A tyrosine sits in a loop near the very start of the target chain, offering a partner both a flat ring to lean on and a hydroxyl for hydrogen bonding. The target is an ABC transporter substrate-binding protein from Pseudomonadota, possibly just one domain of it, and the binder is an antibody Fv.

Target sequence: FSSAYAPFYLAVCGPAEAPIATLEDLKGKTISVTRGAIEDIELSKVAPEGVTIKRFEDNNSTIAAYLAGQVDLIASGNVVMVAISEKNPKRVPALKVKLKDSPVYVGVN

Starting design: VH: EVQLVESGGGLVQPGGSLRLSCAASGYTFTSYPIHWVRQAPGKGLEWIGGIDPKDGDTIFSPKFKGRFTISADTSKNTAYLQMNSLRAEDTAVYYCARDKPFRPFAYWGQGTLVTVSS VL: DIQMTQSPSSLSASVGDRVTITCRASSSVYSYLLHWYQQKPGKAPKLLIYSTFLLESGVPSRFSGSRSGTDFTLTISSLQPEDFATYYCQQFNYRTIPWTFGQGTKVEIK

Here is the predicted structure of the unmutated complex.
Amino acid sequence: FSSAYAPFYLAVCGPAEAPIATLEDLKGKTISVTRGAIEDIELSKVAPEGVTIKRFEDNNSTIAAYLAGQVDLIASGNVVMVAISEKNPKRVPALKVKLKDSPVYVGVN
Amino acid sequence: EVQLVESGGGLVQPGGSLRLSCAASGYTFTSYPIHWVRQAPGKGLEWIGGIDPKDGDTIFSPKFKGRFTISADTSKNTAYLQMNSLRAEDTAVYYCARDKPFRPFAYWGQGTLVTVSS
Amino acid sequence: DIQMTQSPSSLSASVGDRVTITCRASSSVYSYLLHWYQQKPGKAPKLLIYSTFLLESGVPSRFSGSRSGTDFTLTISSLQPEDFATYYCQQFNYRTIPWTFGQGTKVEIK
């Protein structure tokens, strides 16, 4: 039934030109995330030493920090990346490292 | 332009049956599920069930399973809600709705009124 | 079933007021699967906010959504006459049917 729904996943995203493909490539980067969100929890589990996680109090602040260049990267769900891209800002986020497939996207009867 | 148009509502007696239609246009019919949602007068919204027109697979709220069935005719770009054993509490405006990616019920029809009364 | 309990059931406010509507889920709901709809009298519902905080196309920026703990919140920063409507939250958790709406919050302009 649910094949028509796009799958949700969590990821670290950033500028298309950034040479980041693996968790190890995150070393030395600053990543914005919303405090206490699933992305915060999942990124914190796997972030290598040398990553700076900058936590913001709401999703709009997390996004604004990325768009303004205050951080290198953003941790969010793929729906957020798509929504940002539709607005065509100067600093369009692209997928860099997937953090987790969301199990809530599994179809059930 | 995506459009959904419900039809087939009207007055029906308790115990009766009625089939509602949802005519879809402005998109590829088989690409998105269609859902049925109802609203009793002065009450809130209630999800009934849905169909994926690509393969005819359906899903139902447990409340409606067995009394209501959902089907689609891809040659007519139309989904149907068959309602059987109707009761007074089934009186409602019935809407069909279509999703967008990440966005359930992004498009709605105008609704069709079903009145179940002696 | 996941119950969505809205509060208040109705409210009356003046043009320019900040209005806050709360929706509480009986079980944990992933923020990306919580949505808000606006319905005006005699009309079909309209998707307003999806994934807790993302505005649908054409929705004014005075509308916002957020989460605090178990509560999801719809905020209208400065109420306008056209915002007179009933607002519904809705969860769409593909693992747990039925997909349920809150009972609605009617916003009346004083």

That tyrosine is target Tyr5, with residues numbered sequentially along each chain, not by an antibody scheme. Each round edits the incumbent, the best design so far, and is judged against it. All structures and effects here are computer predictions, not measurements.

## Round 1: light 32 and 96

Light Y32R + T96Q is predicted to bind far more weakly. In CDR-L1, light Tyr32 lies against target Phe8, Val79 and Val80, and hydrogen bonds to target Glu39 and the Gly77 backbone. Light Thr96, in CDR-L3, has no lasting contact. The variant cannot be placed reliably, but the tyrosine is the likelier loss, since a flexible, charged arginine is a poor copy of its rigid ring.

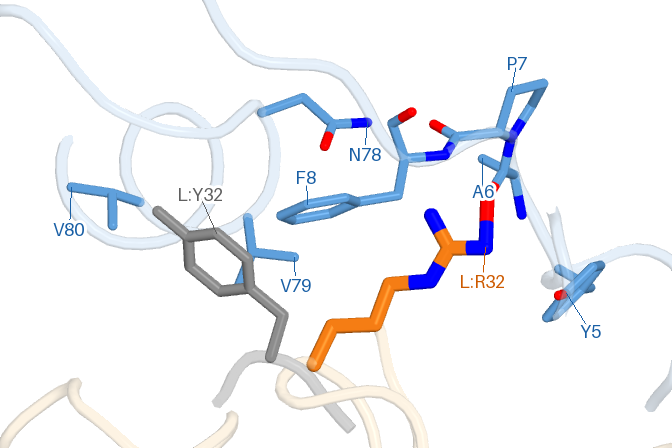
Light Y32R near target Phe8, Asn78, Val79 and Val80, with the old side chain gray, the new one orange and target residues blue. The close-ups each come from a single predicted structure, whose polar contacts are dashed; the text follows the consensus of the predictions, so the two can differ.

## Round 2: heavy 51 and 103

With heavy I51M + R103E, computed binding drops sharply. Heavy Ile51 in CDR-H2 only grazes target Phe1, whereas heavy Arg103 in CDR-H3 forms a salt bridge with target Glu86. No dependable structure emerges, though putting one negative charge opposite another is a plausible cause.

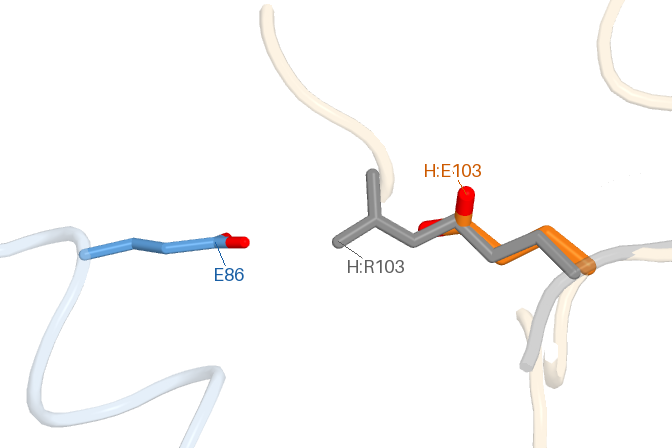
Heavy R103E beside target Glu86, with the variant laid onto the earlier design's pose.

## Round 3: heavy 32 and light 33

Heavy Y32M + light L33F is expected to enhance affinity. In CDR-H1, heavy Met32 reaches target Tyr5, where the tyrosine it replaces had no regular partner. In CDR-L1, light Phe33 keeps the leucine's contacts with target Phe8 and Val104, now with a broader, aromatic surface. Either edit could improve the nonpolar fit, and both are carried forward in the new incumbent.

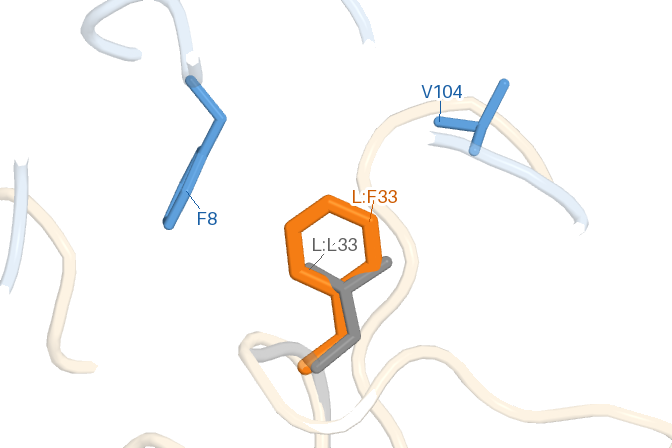
Light L33F with target Phe8 and Val104.

## Round 4: light 53 and 94

Light F53T + Y94R is a poorer predicted binder. In CDR-L2, light Phe53 rests on target Asn59 and Val80; threonine hydrogen bonds to Asn59 but leaves the valine. In CDR-L3, light Arg94 meets target Tyr5 and bonds to the Ala6 backbone, where the tyrosine only brushed the loop. New hydrogen bonds must repay the cost of displacing water, and these may not make up for the lost ring contact.

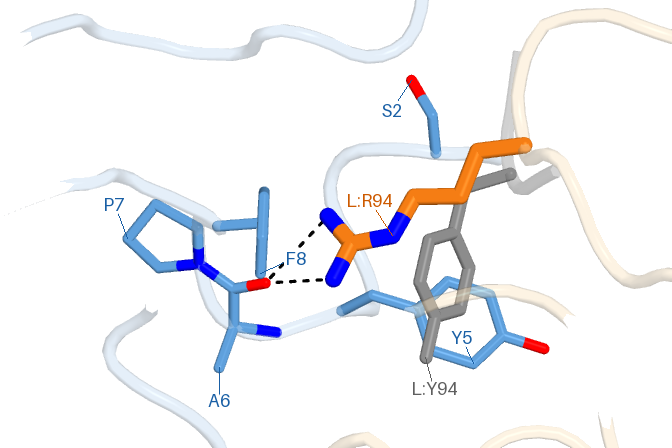
Light Y94R alongside target Ser2, Tyr5, Ala6 and Phe8.

## Round 5: heavy 102 and 103

The CDR-H3 pair heavy F102T + R103L is computed to be strongly unfavorable. Heavy Phe102 spans target Ala6 and Phe8 in the opening loop and Asn78 and Val79 on a helix, while the small threonine reaches only Ala6. Heavy Leu103 touches target Val79 but gives up the salt bridge to Glu86. Either loss could account for the result.

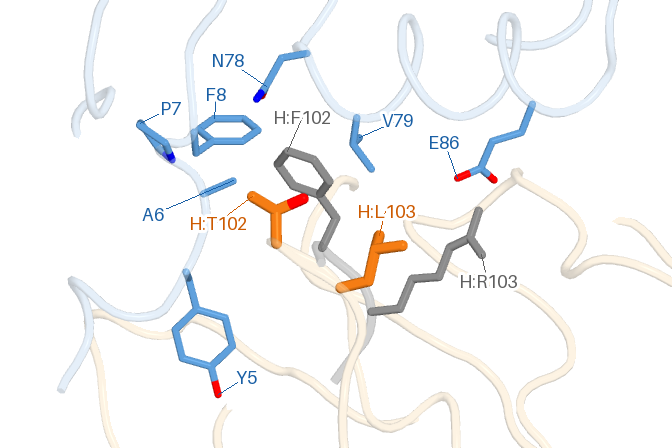
Heavy F102T + R103L among target Ala6, Phe8, Asn78, Val79 and Glu86.

## Round 6: light 53 and 54

Computed binding goes down steeply with light F53E + L54F, both in CDR-L2. Light Glu53 hydrogen bonds to target Asn59 but loses Val80. Light Phe54 picks up that valine while keeping the leucine's partners, target Val79 and Ala83. Meanwhile light Tyr32 no longer sits snugly against target Glu39 and Gly77. A charge beside this nonpolar patch, or extra bulk on it, may unsettle the neighboring loop.

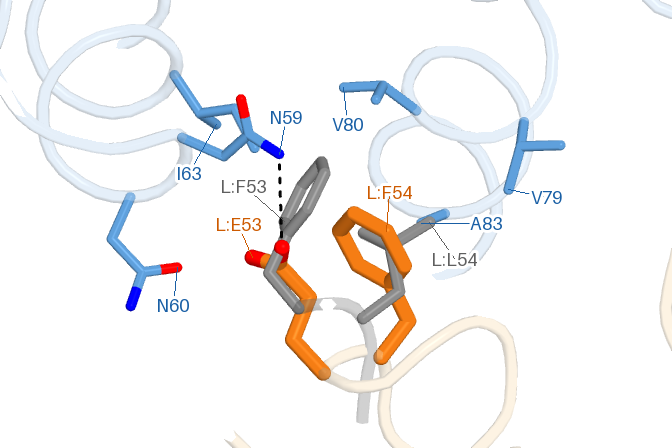
Light F53E + L54F facing target Asn59, Val79, Val80 and Ala83.

## Round 7: light 30 and 93

Light Y30F + N93I leaves computed binding essentially unchanged. Without its hydroxyl, the CDR-L1 ring at light 30 still meets target Ile38, though no longer Pro103. In CDR-L3, light Asn93 only skims target Val104, and isoleucine finds no stable partner. Neither polar group appears essential. The incumbent stays.

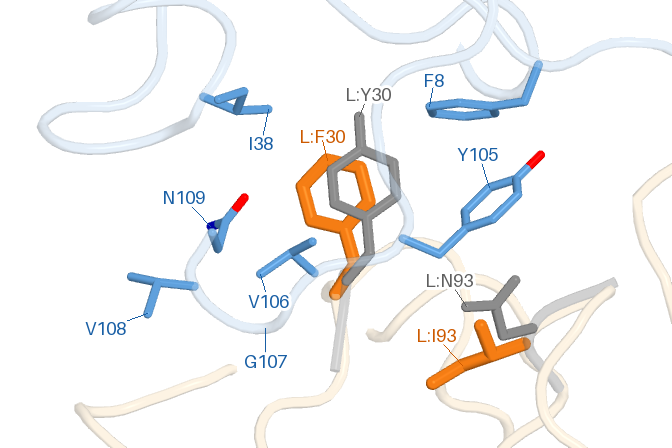
Light Y30F + N93I near target Phe8, Ile38 and Tyr105.

## Round 8: heavy 35 and 57

Heavy H35I + D57Y is expected to reduce affinity greatly. Heavy His35 in CDR-H1 hydrogen bonds to target Tyr5, heavy Asp57 in CDR-H2 bonds to the target Phe1 backbone, and both touch Phe1. The variant's position is too uncertain to read contacts from. Still, isoleucine's side chain cannot hydrogen bond, and tyrosine is much bulkier than aspartate, so either could disturb the hold on this loop.

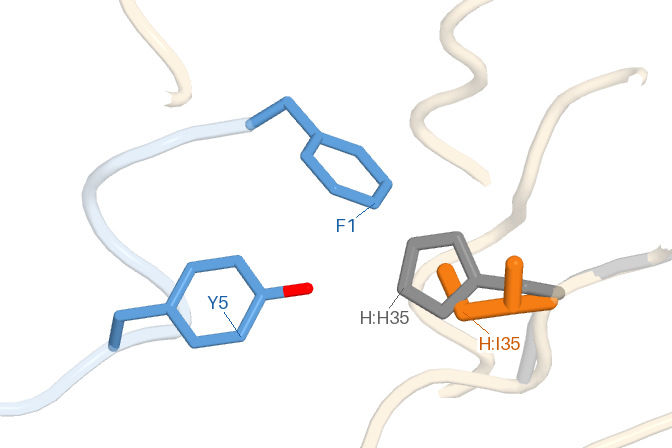
Heavy H35I with target Phe1 and Tyr5, the variant laid onto the earlier design's pose.

## Round 9: heavy 99 and light 28

Heavy D99Y + light S28I is predicted to bind more tightly. In CDR-H3, heavy Asp99 touches target Tyr5 and hydrogen bonds to it. The longer tyrosine stays against Tyr5 but bonds to the target Ala6 backbone instead, while heavy Met32 loses its Tyr5 contact. In CDR-L1, light Ser28 grazes target Gly107, and isoleucine makes no consistent contact.

Swapping an interface charge for a ring that can still hydrogen bond is the likelier explanation, though the edits are not separated. Both join the incumbent.

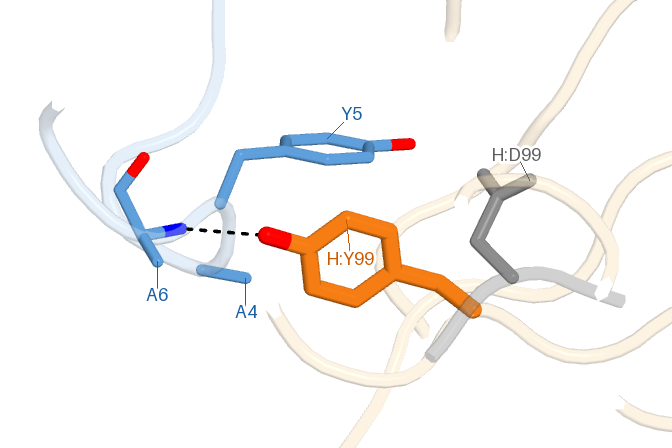
Heavy D99Y with target Ala4, Tyr5 and Ala6.

## Round 10: light 32 and 53

Light Y32F + F53Y is a much poorer predicted binder. Light 32 loses the hydroxyl available for its bonds to target Glu39 and the Gly77 backbone. Light 53 gains one, on a ring lying against target Asn59, Ile63 and Val80. With no trustworthy placement for the variant, the cause stays open: lost hydrogen bonds, a polar group crowding a largely nonpolar patch, or both.

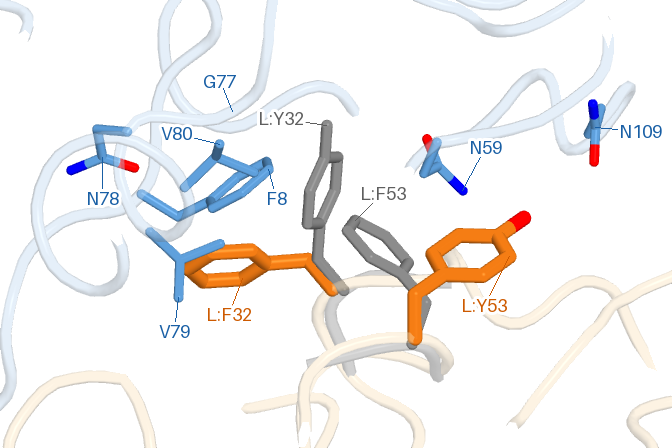
Light Y32F + F53Y, laid onto the earlier design's pose, near target Phe8, Asn59, Gly77, Val79 and Val80.

## Round 11: heavy 99 and light 97

For heavy Y99D + light I97F, computed binding goes down. The returning aspartate regains its hydrogen bond to target Tyr5, but the bond to the Ala6 backbone goes. In CDR-L3, light Phe97 finds target Val108, where isoleucine had no steady partner. Light Ile28 is still present, so the decline supports the idea that heavy Tyr99 helped in round 9, although the new phenylalanine could carry its own cost.

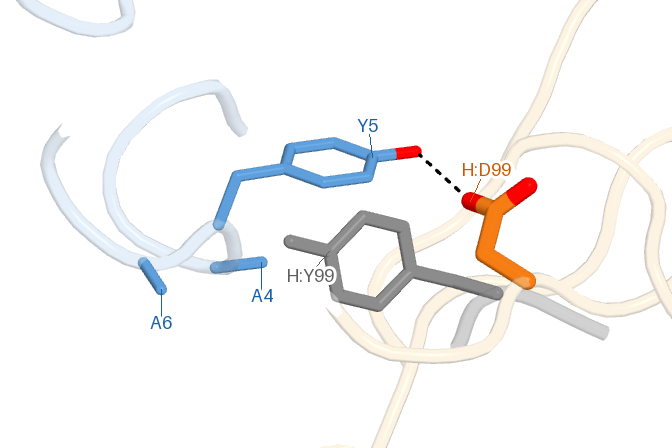
Heavy Y99D next to target Ala4, Tyr5 and Ala6.

## Round 12: heavy 55 and 99

Heavy D55F + Y99M is predicted to bind much more weakly. In CDR-H2, heavy 55 goes from no regular contact to a light touch on target Ser2. Heavy Met99 meets target Ala4, abandoning Tyr5 and the Ala6 backbone bond. Heavy Pro33 and His35 also lose their hold on Tyr5. A nonpolar side chain alone may therefore not be enough at heavy 99.

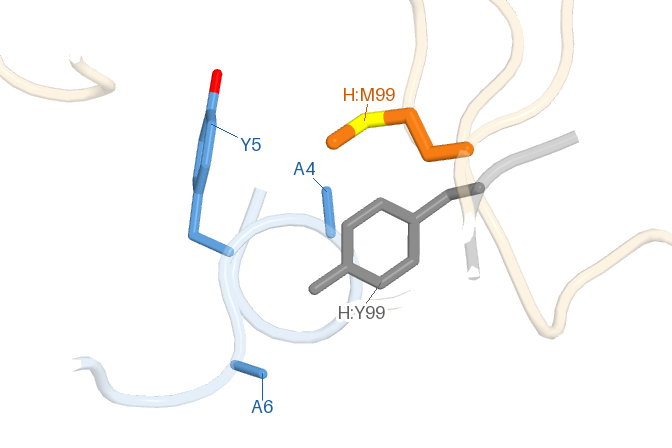
Heavy Y99M beside target Ala4, Tyr5 and Ala6.

## Round 13: heavy 99 and 103

Heavy Y99D + R103Y is computed to be highly unfavorable. Aspartate again trades the target Ala6 backbone bond for one to Tyr5. Heavy Tyr103 loses the salt bridge with target Glu86 and merely brushes Tyr105. The fall is larger than in round 11, which shares Y99D, suggesting that removing the arginine adds a penalty.

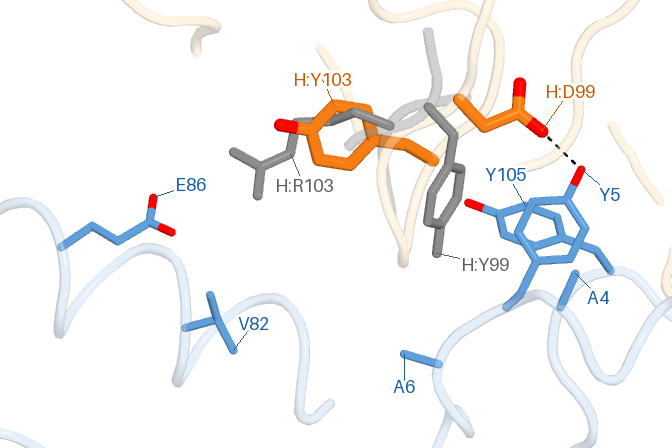
Heavy Y99D + R103Y with target Tyr5, Ala6, Glu86 and Tyr105.

## Round 14: heavy 101 and light 51

Computed binding falls a long way with heavy P101R + light S51N. Both positions gain contact: heavy Arg101 in CDR-H3 meets target Ala6 and Val82, and light Asn51 in CDR-L2 meets target Val79, where the originals only grazed Ala6 and Val79. However, light Tyr32 loses its bond to the target Gly77 backbone, and light Phe53 leaves Val80. Larger polar groups pressed onto nonpolar surface may displace better contacts, and losing proline could loosen CDR-H3.

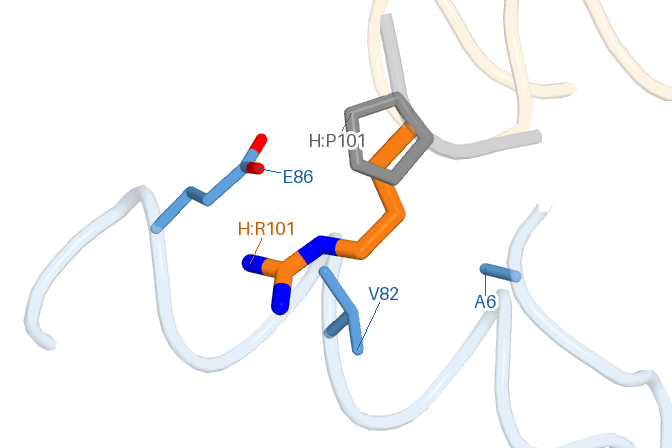
Heavy P101R near target Ala6, Val82 and Glu86.

## Round 15: heavy 102 and light 28

Heavy F102L + light I28F is expected to reduce affinity. Leucine keeps target Ala6, Asn78 and Val79 and exchanges Val82 for Phe8, but heavy Tyr99 loses its bond to the Ala6 backbone. Light 28 has no persistent contact before or after. Leucine seems to supply the nonpolar character without quite reproducing the ring's shape.

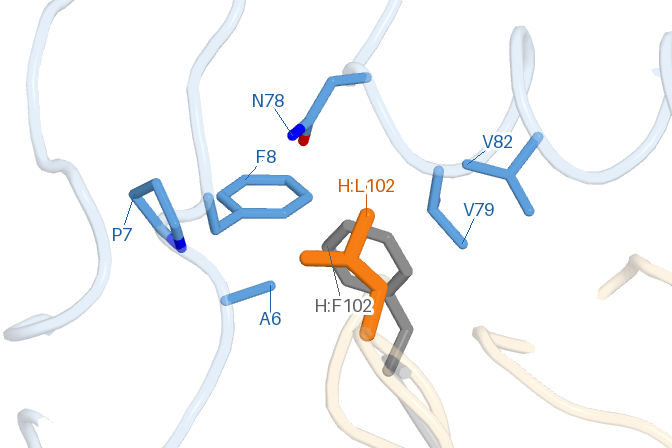
Heavy F102L among target Ala6, Phe8, Asn78, Val79 and Val82.

## Round 16: heavy 102 and light 31

Heavy F102Q + light S31A is a far poorer predicted binder. Glutamine retains only target Val79, letting go of Ala6, Asn78 and Val82, and heavy Tyr99 again loses its backbone bond. Light 31, in CDR-L1, has no settled contact as either residue. With threonine and leucine for comparison, this suggests heavy 102 needs to be both large and nonpolar.

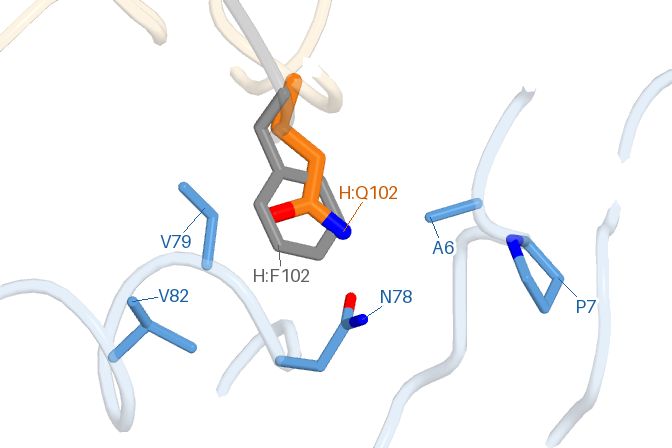
Heavy F102Q with target Ala6, Asn78, Val79 and Val82.

## Round 17: heavy 33 and 59

With heavy P33V + I59W, computed binding goes down markedly. Heavy Pro33 in CDR-H1 nestles against target Ala4 and Tyr5, and heavy Ile59 in CDR-H2 against target Phe1. The prediction cannot seat the variant with confidence. Tryptophan may be too large, or valine may alter the loop's shape, but there are no new contacts to decide between them.

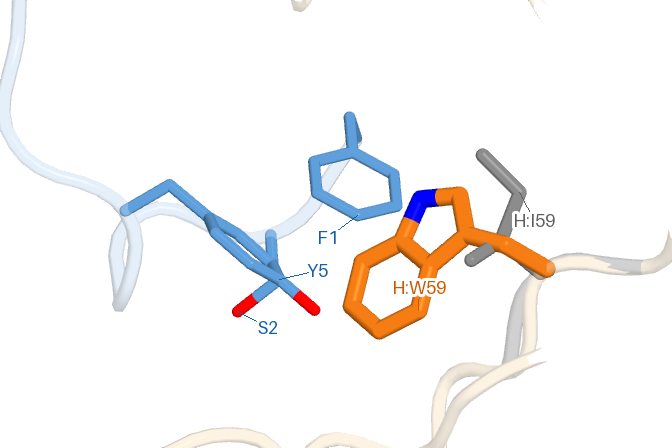
Heavy I59W near target Phe1, Ser2 and Tyr5, with the variant laid onto the earlier design's pose.

## What this target wants

The best design is the incumbent from round 9, carrying heavy Y32M + D99Y and light S28I + L33F. It is predicted to bind far more tightly than the start, with moderate confidence in the modelled interface.

Final design: VH: EVQLVESGGGLVQPGGSLRLSCAASGYTFTSMPIHWVRQAPGKGLEWIGGIDPKDGDTIFSPKFKGRFTISADTSKNTAYLQMNSLRAEDTAVYYCARYKPFRPFAYWGQGTLVTVSS VL: DIQMTQSPSSLSASVGDRVTITCRASSIVYSYFLHWYQQKPGKAPKLLIYSTFLLESGVPSRFSGSRSGTDFTLTISSLQPEDFATYYCQQFNYRTIPWTFGQGTKVEIK

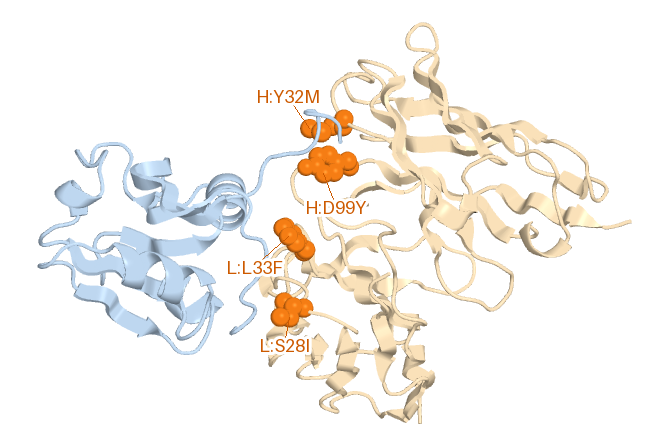
The whole final complex, with the target pale blue, the binder pale orange and side chains that differ from the start as orange spheres.

Because edits come in pairs, each preference is an inference. At the target's opening loop, the predictions favor tyrosine at heavy 99, lying against Tyr5 and bonding to the Ala6 backbone. They also favor keeping heavy His35 as a hydrogen-bond partner for Tyr5, with compact heavy Pro33 and Ile59 alongside.

Between that loop and the helix bearing target Val79, they favor a large nonpolar ring at heavy 102, with heavy Arg103 supplying a positive charge for target Glu86. On the light chain, they favor Tyr32, whose ring meets target Phe8 and Val79 and which bonds to Glu39 and the Gly77 backbone. Light Phe33, Phe53 and Leu54 provide nonpolar cover for target Phe8, Val80 and Ala83.

The predictions disfavor breaking the salt bridge, shrinking the central rings, crowding target Phe1, and pushing polar or charged groups onto the valine-rich helix, even when doing so adds contacts.